Designing a nanobody against ATP synthase subunit delta

The target is ATP synthase subunit delta from Lawsonia intracellularis: MIGDIIAQRYAQALFDLGKEQSLHEVELYDTALSQIEELLMTSNELTYFLHAPIFTIYEKQGVLLKLLELIDAAQPIKNFCLLLAEKERLPLLTQIINSFKVLLDNAKNIVHGQLITAITLDEKKQSELLISLEKQTNRKLELLFQVNPDILGGIVLHIGDKVFDASLRTQLECIRNTIKKGETNHAY

The starting binder is a nanobody: QLQLVESGGGLVQAGGSLRLSCTASGSTDGMGWFRQGPGKEREFVAVIPVSSGRTYYVDSVKGRFTISRDNAKNTLYLQMNSLKSEDTAVYYCAARTFGDPGFAYWGKGTRVTVSS

In silico complex, binder last:
């Protein structure tokens, strides 16, 4: 979609601005953006207000400034959100925030995925499995653990477009080999 | 137009688990679960803003509920563990498409009853 391309350009610009200072500065921007996203996702009234054509840009900017002050957002984030209001790009904000998170995760070499088991794993088993996978891949993993009895046994790991579905021993060998060989687009 | 069909509700004892499913008839930008308890207003439970993004949960379910999405099946899930009587509600699947200001599409709901 054209909107996705525009959102990526805004996200890249904010990312580049923060990166000029440090990766830590980019992390601060991501924290502020996630706080904004949570407010928008939990309040349809706020979201409709920011989209409504009967309110002026100045009225929308006024509300945005108050919200940004409440979360103690850095001045570059305030300036960015006010620019989005001025350019009437607020409808793209969710896509911009997601694109920014992807840029940050790539810069931090974080791999995201889902790990599906047939039975519930307790927190200790989840931690042990995550640590083992991180050691085997030499990467930081953020996995969503889920239960799906329909897989009957073993584990299923989803990383990006890739699915690894095998017995536990085979799946661990497959996961190790594929992560080492396949160097996904979000690796490095 | 966009149709959302929930399933997986039912009666469960406190401490038990349920898994809700919601299948969408077409493409969505964001999806989430909302609930309405007896005599209460509808409240947000968990949302995925985009198909591969961050998840958000209401504080009362953090650590107990897990939202997930299978894009190949156009299906949203809610794994509900350690259920409490206060979780008793009708659970609604919600979605939005590109250009919608908020969650504009809603399922009919599936009832979850947690007995003590």
């Amino acid at each position: 979609m054209i909107g996705d391309i525009i959102a990526q350009r805004y996200a890249q610009a904010l990312f580049d601005l923060g990166k000029e200072q440090s990766l830590h500065e980019v992390e601060l921007y991501d924290t502020a953006l996630s706080q904004i996203e949570e407010l928008l996702m939990t309040s349809n009234e706020l979201t409709y207000f920011l989209h409504a054509p009967i309110f002026t840009i100045y009225e929308k900017q006024g509300v945005l400034l108050k919200l940004l002050e409440l979360i103690d957002a850095a001045q570059p984030i305030k300036n960015f959100c006010l620019l989005l209001a001025e350019k009437e790009r607020l409808p793209l904000l969710t896509q911009i925030i997601n694109s920014f998170k992807v840029l940050l995760d790539n810069a931090k070499n974080i791999v995201h995925g889902q790990l599906i088991t047939a039975i519930t794993l307790d927190e200790k088993k989840q931690s042990e499995l995550l640590i083992s996978l991180e050691k085997q891949t030499n990467r930081k993993l953020e996995l969503l653990f889920q239960v799906n009895p329909d897989i009957l046994g073993g584990i299923v790991l989803h990383i990006g477009d890739k699915v690894f579905d095998a017995s536990l021993r085979t799946q661990l060998e497959c996961i190790r080999n594929t992560i080492k060989k396949g160097e996904t687009n979000h690796a490095y | 137009q966009l149709q959302l069909v929930e399933s997986g509700g039912g009666l469960v004892q406190a401490g038990g688990s349920l898994r809700l499913s919601c299948t969408a008839s077409g493409s969505t930008d964001g999806m989430g679960w909302f609930r309405q308890g007896p005599g209460k207003e509808r409240e947000f439970v968990a949302v995925i803003p985009v198909s591969s993004g961050r998840t958000y949960y209401v504080d009362s379910v953090k650590g107990r509920f897990t939202i997930s999405r299978d894009n190949a099946k156009n299906t949203l899930y809610l794994q509900m563990n350690s259920l409490k009587s206060e979780d008793t509600a009708v659970y609604y699947c919600a979605a939005r498409t590109f250009g919608d200001p908020g969650f504009a599409y809603w399922g009919k709901g599936t009832r979850v009853t947690v007995s003590s």

Residues are numbered sequentially along each chain, not by an antibody scheme. All structures and binding effects here are computed, and none has been measured in a laboratory.

The site is a largely helical surface where a hydrophobic methionine lies among polar and charged residues. Binder V47, P49, R96 and F103 gather around this methionine, target M41. Binder Y56 hydrogen-bonds to target E37 and the backbone of S34, while binder R54 forms a salt bridge with target D30, close to the like charge of target K101.

In trial 1, the R96H and F98A variant is predicted to be less able to bind, and it is set aside. Binder R96 originally rests on target M41, and binder F98 grazes target Q95. Both side chains become shorter, but the variant cannot be placed reliably, so we cannot say which loss matters.

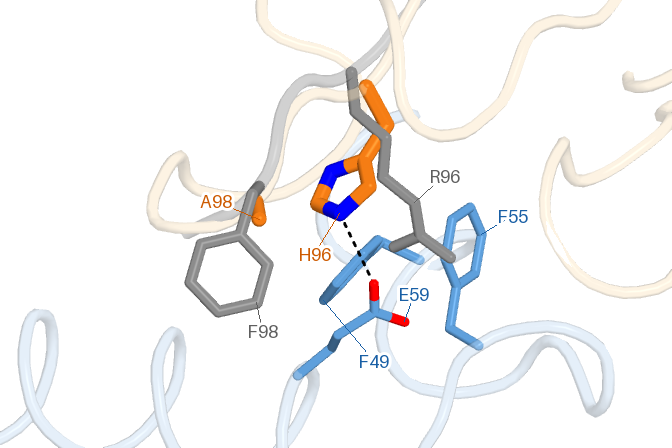
R96H and F98A near target F49, F55 and E59, with the old binder laid onto the new pose, old side chains gray, new ones orange and target residues blue. Throughout, dashed lines are the polar contacts of just the one model drawn; only those that persist from model to model count as bonds in the text.

Trial 2 makes the swap F103W, and against the starting design this variant is predicted to be the stronger binder. The phenylalanine lies against target M41. Tryptophan keeps that contact, hydrogen-bonds to the M41 backbone, and reaches target N44 with packing and a backbone hydrogen bond. Its larger ring and indole NH plausibly suit a hydrophobic patch edged by polar groups. W103 is carried forward.

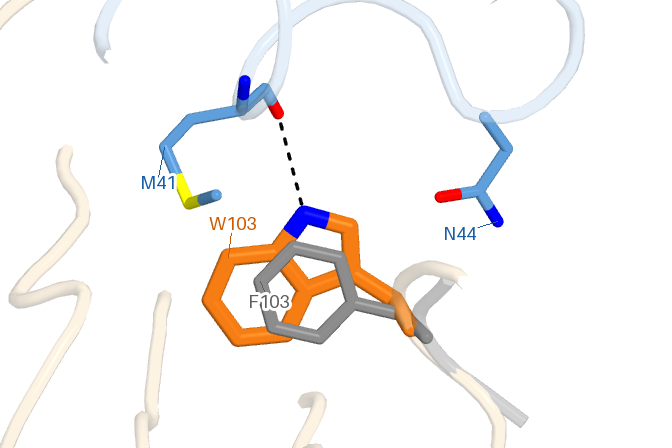
F103W beside target M41 and N44.

In trial 3, the F98Y variant's computed affinity is roughly maintained. In the best design so far, binder F98 touches target G3, L92 and Q95. Tyrosine exchanges that packing for a hydrogen bond to the G3 backbone, apparently an even trade. The swap is not kept.

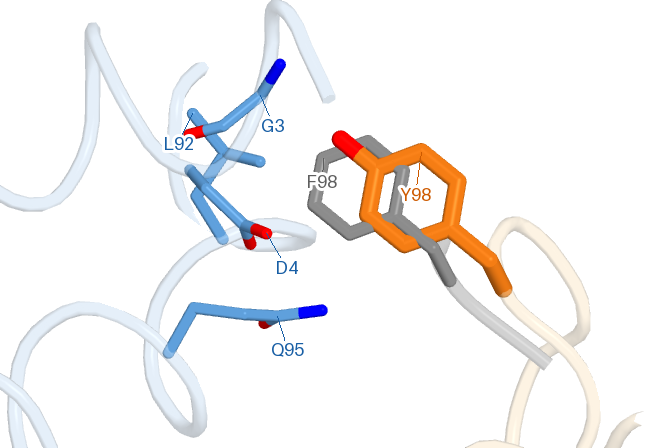
F98Y among target G3, D4, L92 and Q95.

If the binder is edited by G30A and S52G, as in trial 4, it is expected to bind far less strongly. Binder G30 has no stable target contact, S52 only brushes target N98, and the variant has no dependable placement. The contacts do not explain the loss, though adding or removing glycine can change a loop's shape. Both swaps are dropped.

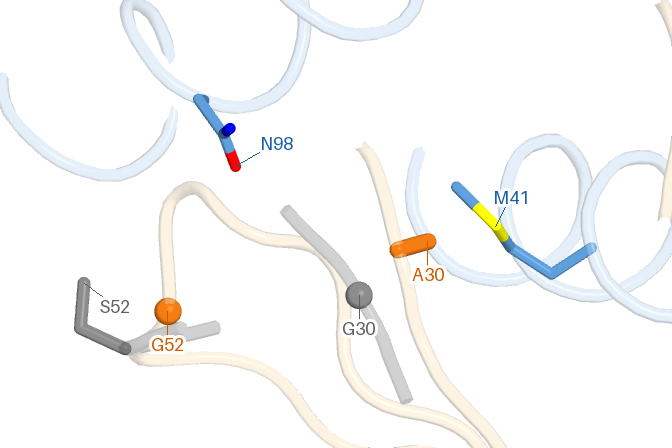
G30A and S52G with target M41 and N98.

In trial 5, R54Y with R96V greatly weakens predicted binding and is discarded. Binder R54 had paired with target D30 and leaned on S34 and K101, while binder R96 covered target M41. The new arrangement is uncertain. Losing the arginines' reach and positive charge beside an acidic helix may be the cause.

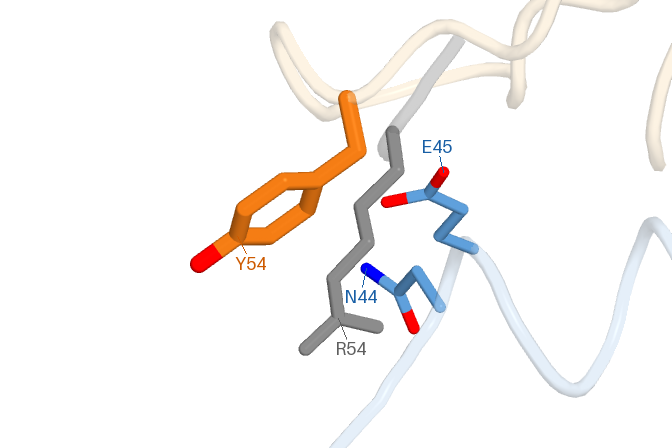
R54Y near target N44 and E45, with the old binder laid onto the new pose.

In trial 6, G53M and D100Y are predicted to leave the binder about as able to bind as before. Binder G53 had skimmed target N98, and methionine extends to target K101 and H112. Binder Y100 finds no lasting partner, where D100 had grazed target H51. Elsewhere, binder V47, V50 and Y56 lose contacts, which may offset the gains. Neither swap is kept.

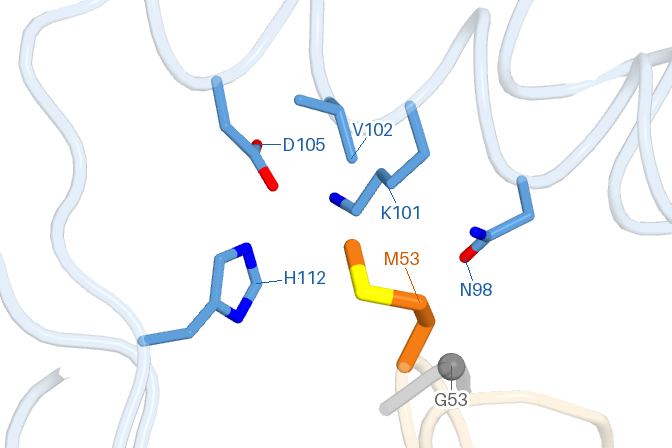
G53M with target N98, K101, V102, D105 and H112.

Trial 7 combines P49I and F98Y, and versus the best design so far this variant is modelled as the stronger binder. Binder I49 sits against target E37 and M41, as proline did. Binder Y98 gives up the phenylalanine's packing on target G3 and L92, but stays against Q95 and hydrogen-bonds to D4 and Q95. Binder R54 moves from target D30 to N98, and binder R96 gains a hydrogen bond to the target L40 backbone. Since F98Y alone was neutral, isoleucine probably makes the difference, by itself or together with the tyrosine. Both are carried forward.

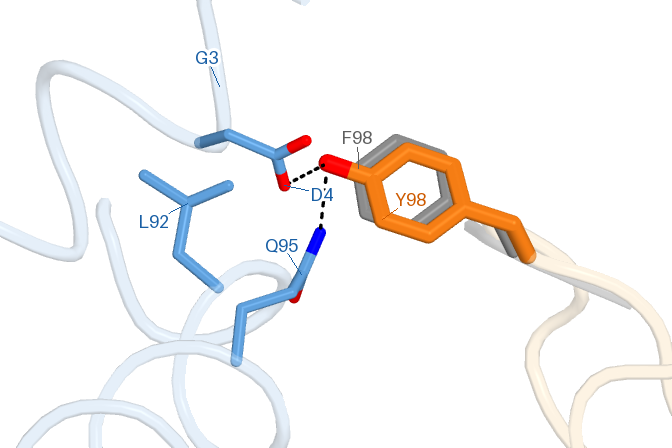
F98Y with target G3, D4, L92 and Q95.

In trial 8, the I49A variant's predicted affinity decreases. Alanine scarcely reaches target E37 and M41, where isoleucine was packed, and the binder shifts on the target. This single swap suggests that position 49 needs enough nonpolar bulk to seat the binder against the helix. I49 stays.

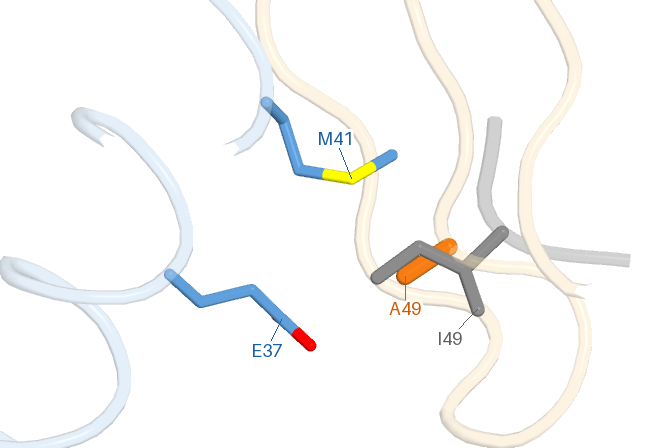
I49A beside target E37 and M41.

With S52G and T97N in trial 9, the binder is expected to bind slightly more strongly. Binder position 52 only brushes target N98 before and after, and position 97 has no stable contact either way, so local contacts do not explain the gain. Elsewhere, binder Y56 gains a hydrogen bond to the target S34 backbone, and binder Y98 meets target T94. Both swaps are carried forward. The tolerance of G52 here points to G30A as the likelier problem in trial 4.

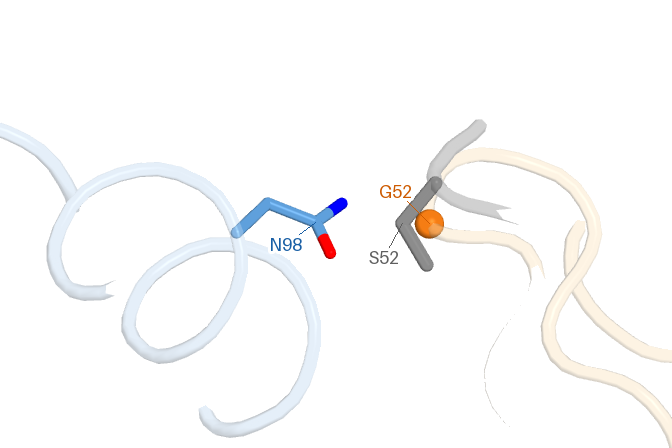
S52G beside target N98.

In trial 10, I49K with G52T greatly weakens modelled binding and is rejected. Binder K49 forms a salt bridge with target E37 and a hydrogen bond to target N98, but loses the isoleucine's contact with M41. Binder T52 lacks the glycine's faint touch on target N98, and binder R54 lets go of target N98 and K101. The swaps cannot be separated, but notice that a new salt bridge need not pay for the packing and bonds lost around it.

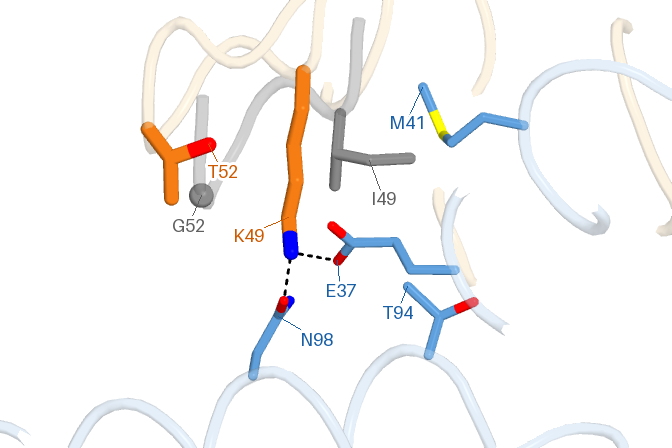
I49K and G52T with target E37, M41, T94 and N98.

In trial 11, R54N and R96M are predicted to leave the binder far less able to bind. In the best design so far, binder R54 forms a salt bridge with target E37, hydrogen-bonds to N98 and lies along I97 and K101. Binder R96 holds the target L40 backbone and M41. The variant has no reliable placement and is dropped. Asparagine is short and methionine has no side-chain donor, so both are plausibly poor substitutes.

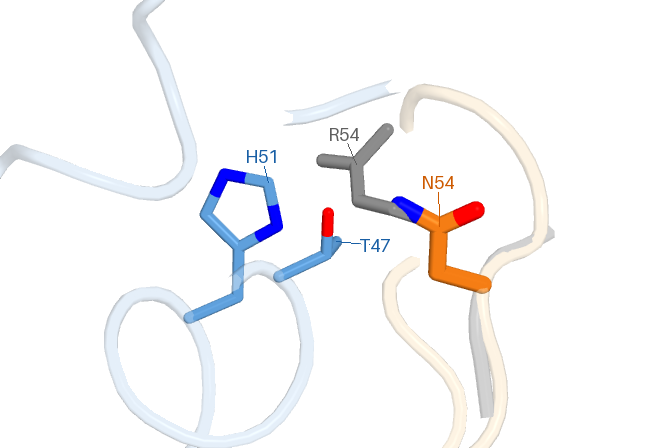
R54N near target T47 and H51, with the old binder laid onto the new pose.

Trial 12 pairs R96M with G99S, and the variant is predicted to be a weaker binder than the best design so far. Binder M96 still touches target M41 but loses the arginine's hydrogen bond to the L40 backbone. Binder S99 lacks the glycine's light contact with target H51 and P91. The binder shifts, and its W103 no longer rests on target M41. Packing alone may be insufficient at position 96, though G99S could also contribute. Neither is kept.

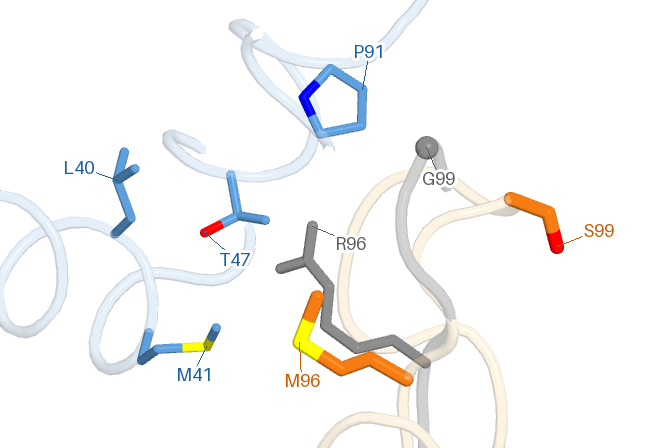
R96M and G99S with target L40, M41, T47 and P91.

In trial 13, the R54S and Y98A variant's computed affinity falls sharply, and it is set aside. Small side chains replace both the binder arginine that spans target E37 to K101 and the ring lying on target T94 and Q95. No trustworthy placement emerges, perhaps because separate supports are removed at once.

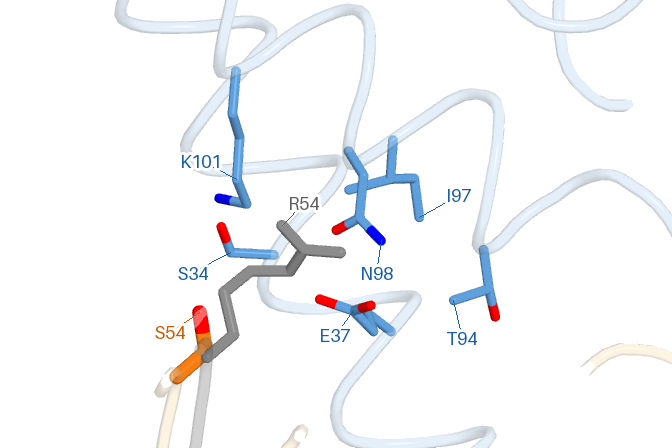
R54S with target S34, E37, T94, I97, N98 and K101.

Edited by G53K in trial 14, the binder is expected to bind about as strongly as before. Binder G53 just grazes target L144, and lysine finds no steady partner, perhaps remaining in solvent. The swap is not adopted.

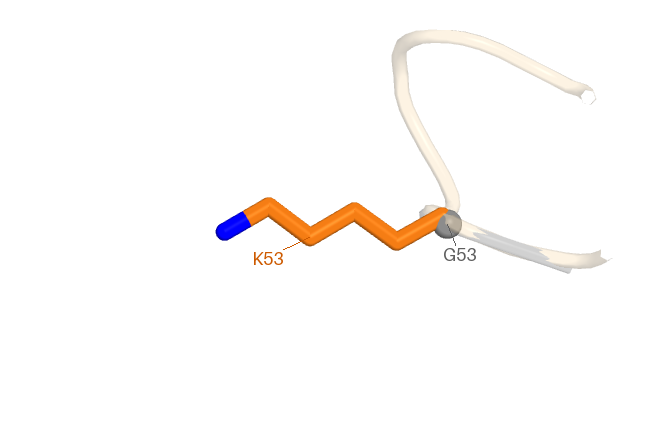
G53K, with no target residue close enough to be drawn.

In trial 15, R54S with Y98F weakens predicted binding and is not kept. Binder S54 hardly reaches target E37 and K101, and the arginine's salt bridge and hydrogen bond are gone. Binder F98 retains the tyrosine's contacts with target T94 and Q95 and adds target N98, making R54S the likelier cause. The loss is milder than in trial 13, which differs only by alanine at binder position 98, so the ring appears to matter.

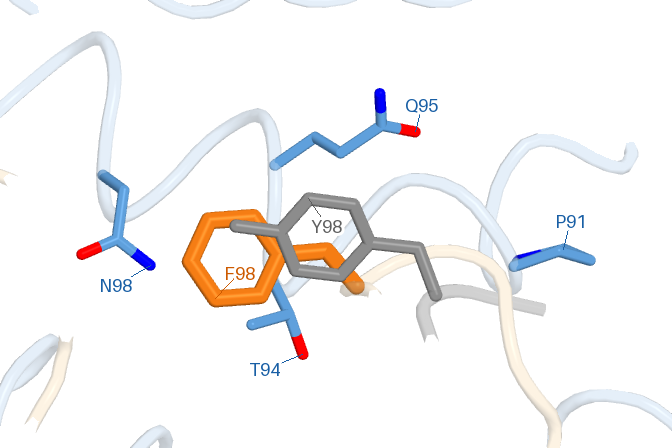
Y98F with target P91, T94, Q95 and N98.

The best design overall comes from trial 9 and carries P49I, S52G, T97N, F98Y and F103W. It is predicted to bind far better than the start, with moderate confidence in the modelled interface. Its sequence is: QLQLVESGGGLVQAGGSLRLSCTASGSTDGMGWFRQGPGKEREFVAVIIVSGGRTYYVDSVKGRFTISRDNAKNTLYLQMNSLKSEDTAVYYCAARNYGDPGWAYWGKGTRVTVSS

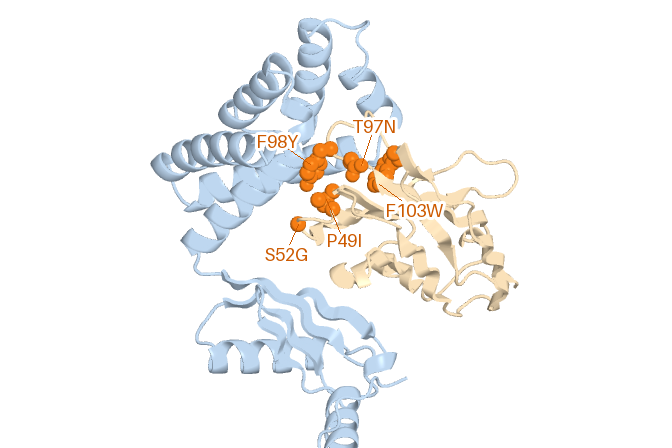
The whole final complex, with the target pale blue, the binder pale orange and side chains that differ from the start as orange spheres.

The predictions favor a binder that surrounds target M41 and bonds to the backbone beside it. That means tryptophan at binder position 103 and a substantial nonpolar side chain, such as isoleucine, at 49. They also favor arginine at binder 96, reaching target L40 and M41, and at binder 54, reaching target E37 and N98, although these were only ever changed alongside other swaps. Binder position 98 suits an aromatic ring against target T94 and Q95, with no clear need for the hydroxyl. Binder Y56 bonds to target S34 and E37, but no trial tests its replacement.

The predictions argue against shrinking binder positions 49 or 98 and, less certainly, against replacing either arginine, putting lysine at 49 or replacing G30. Long side chains at binder position 53 appear tolerated but bring no predicted gain.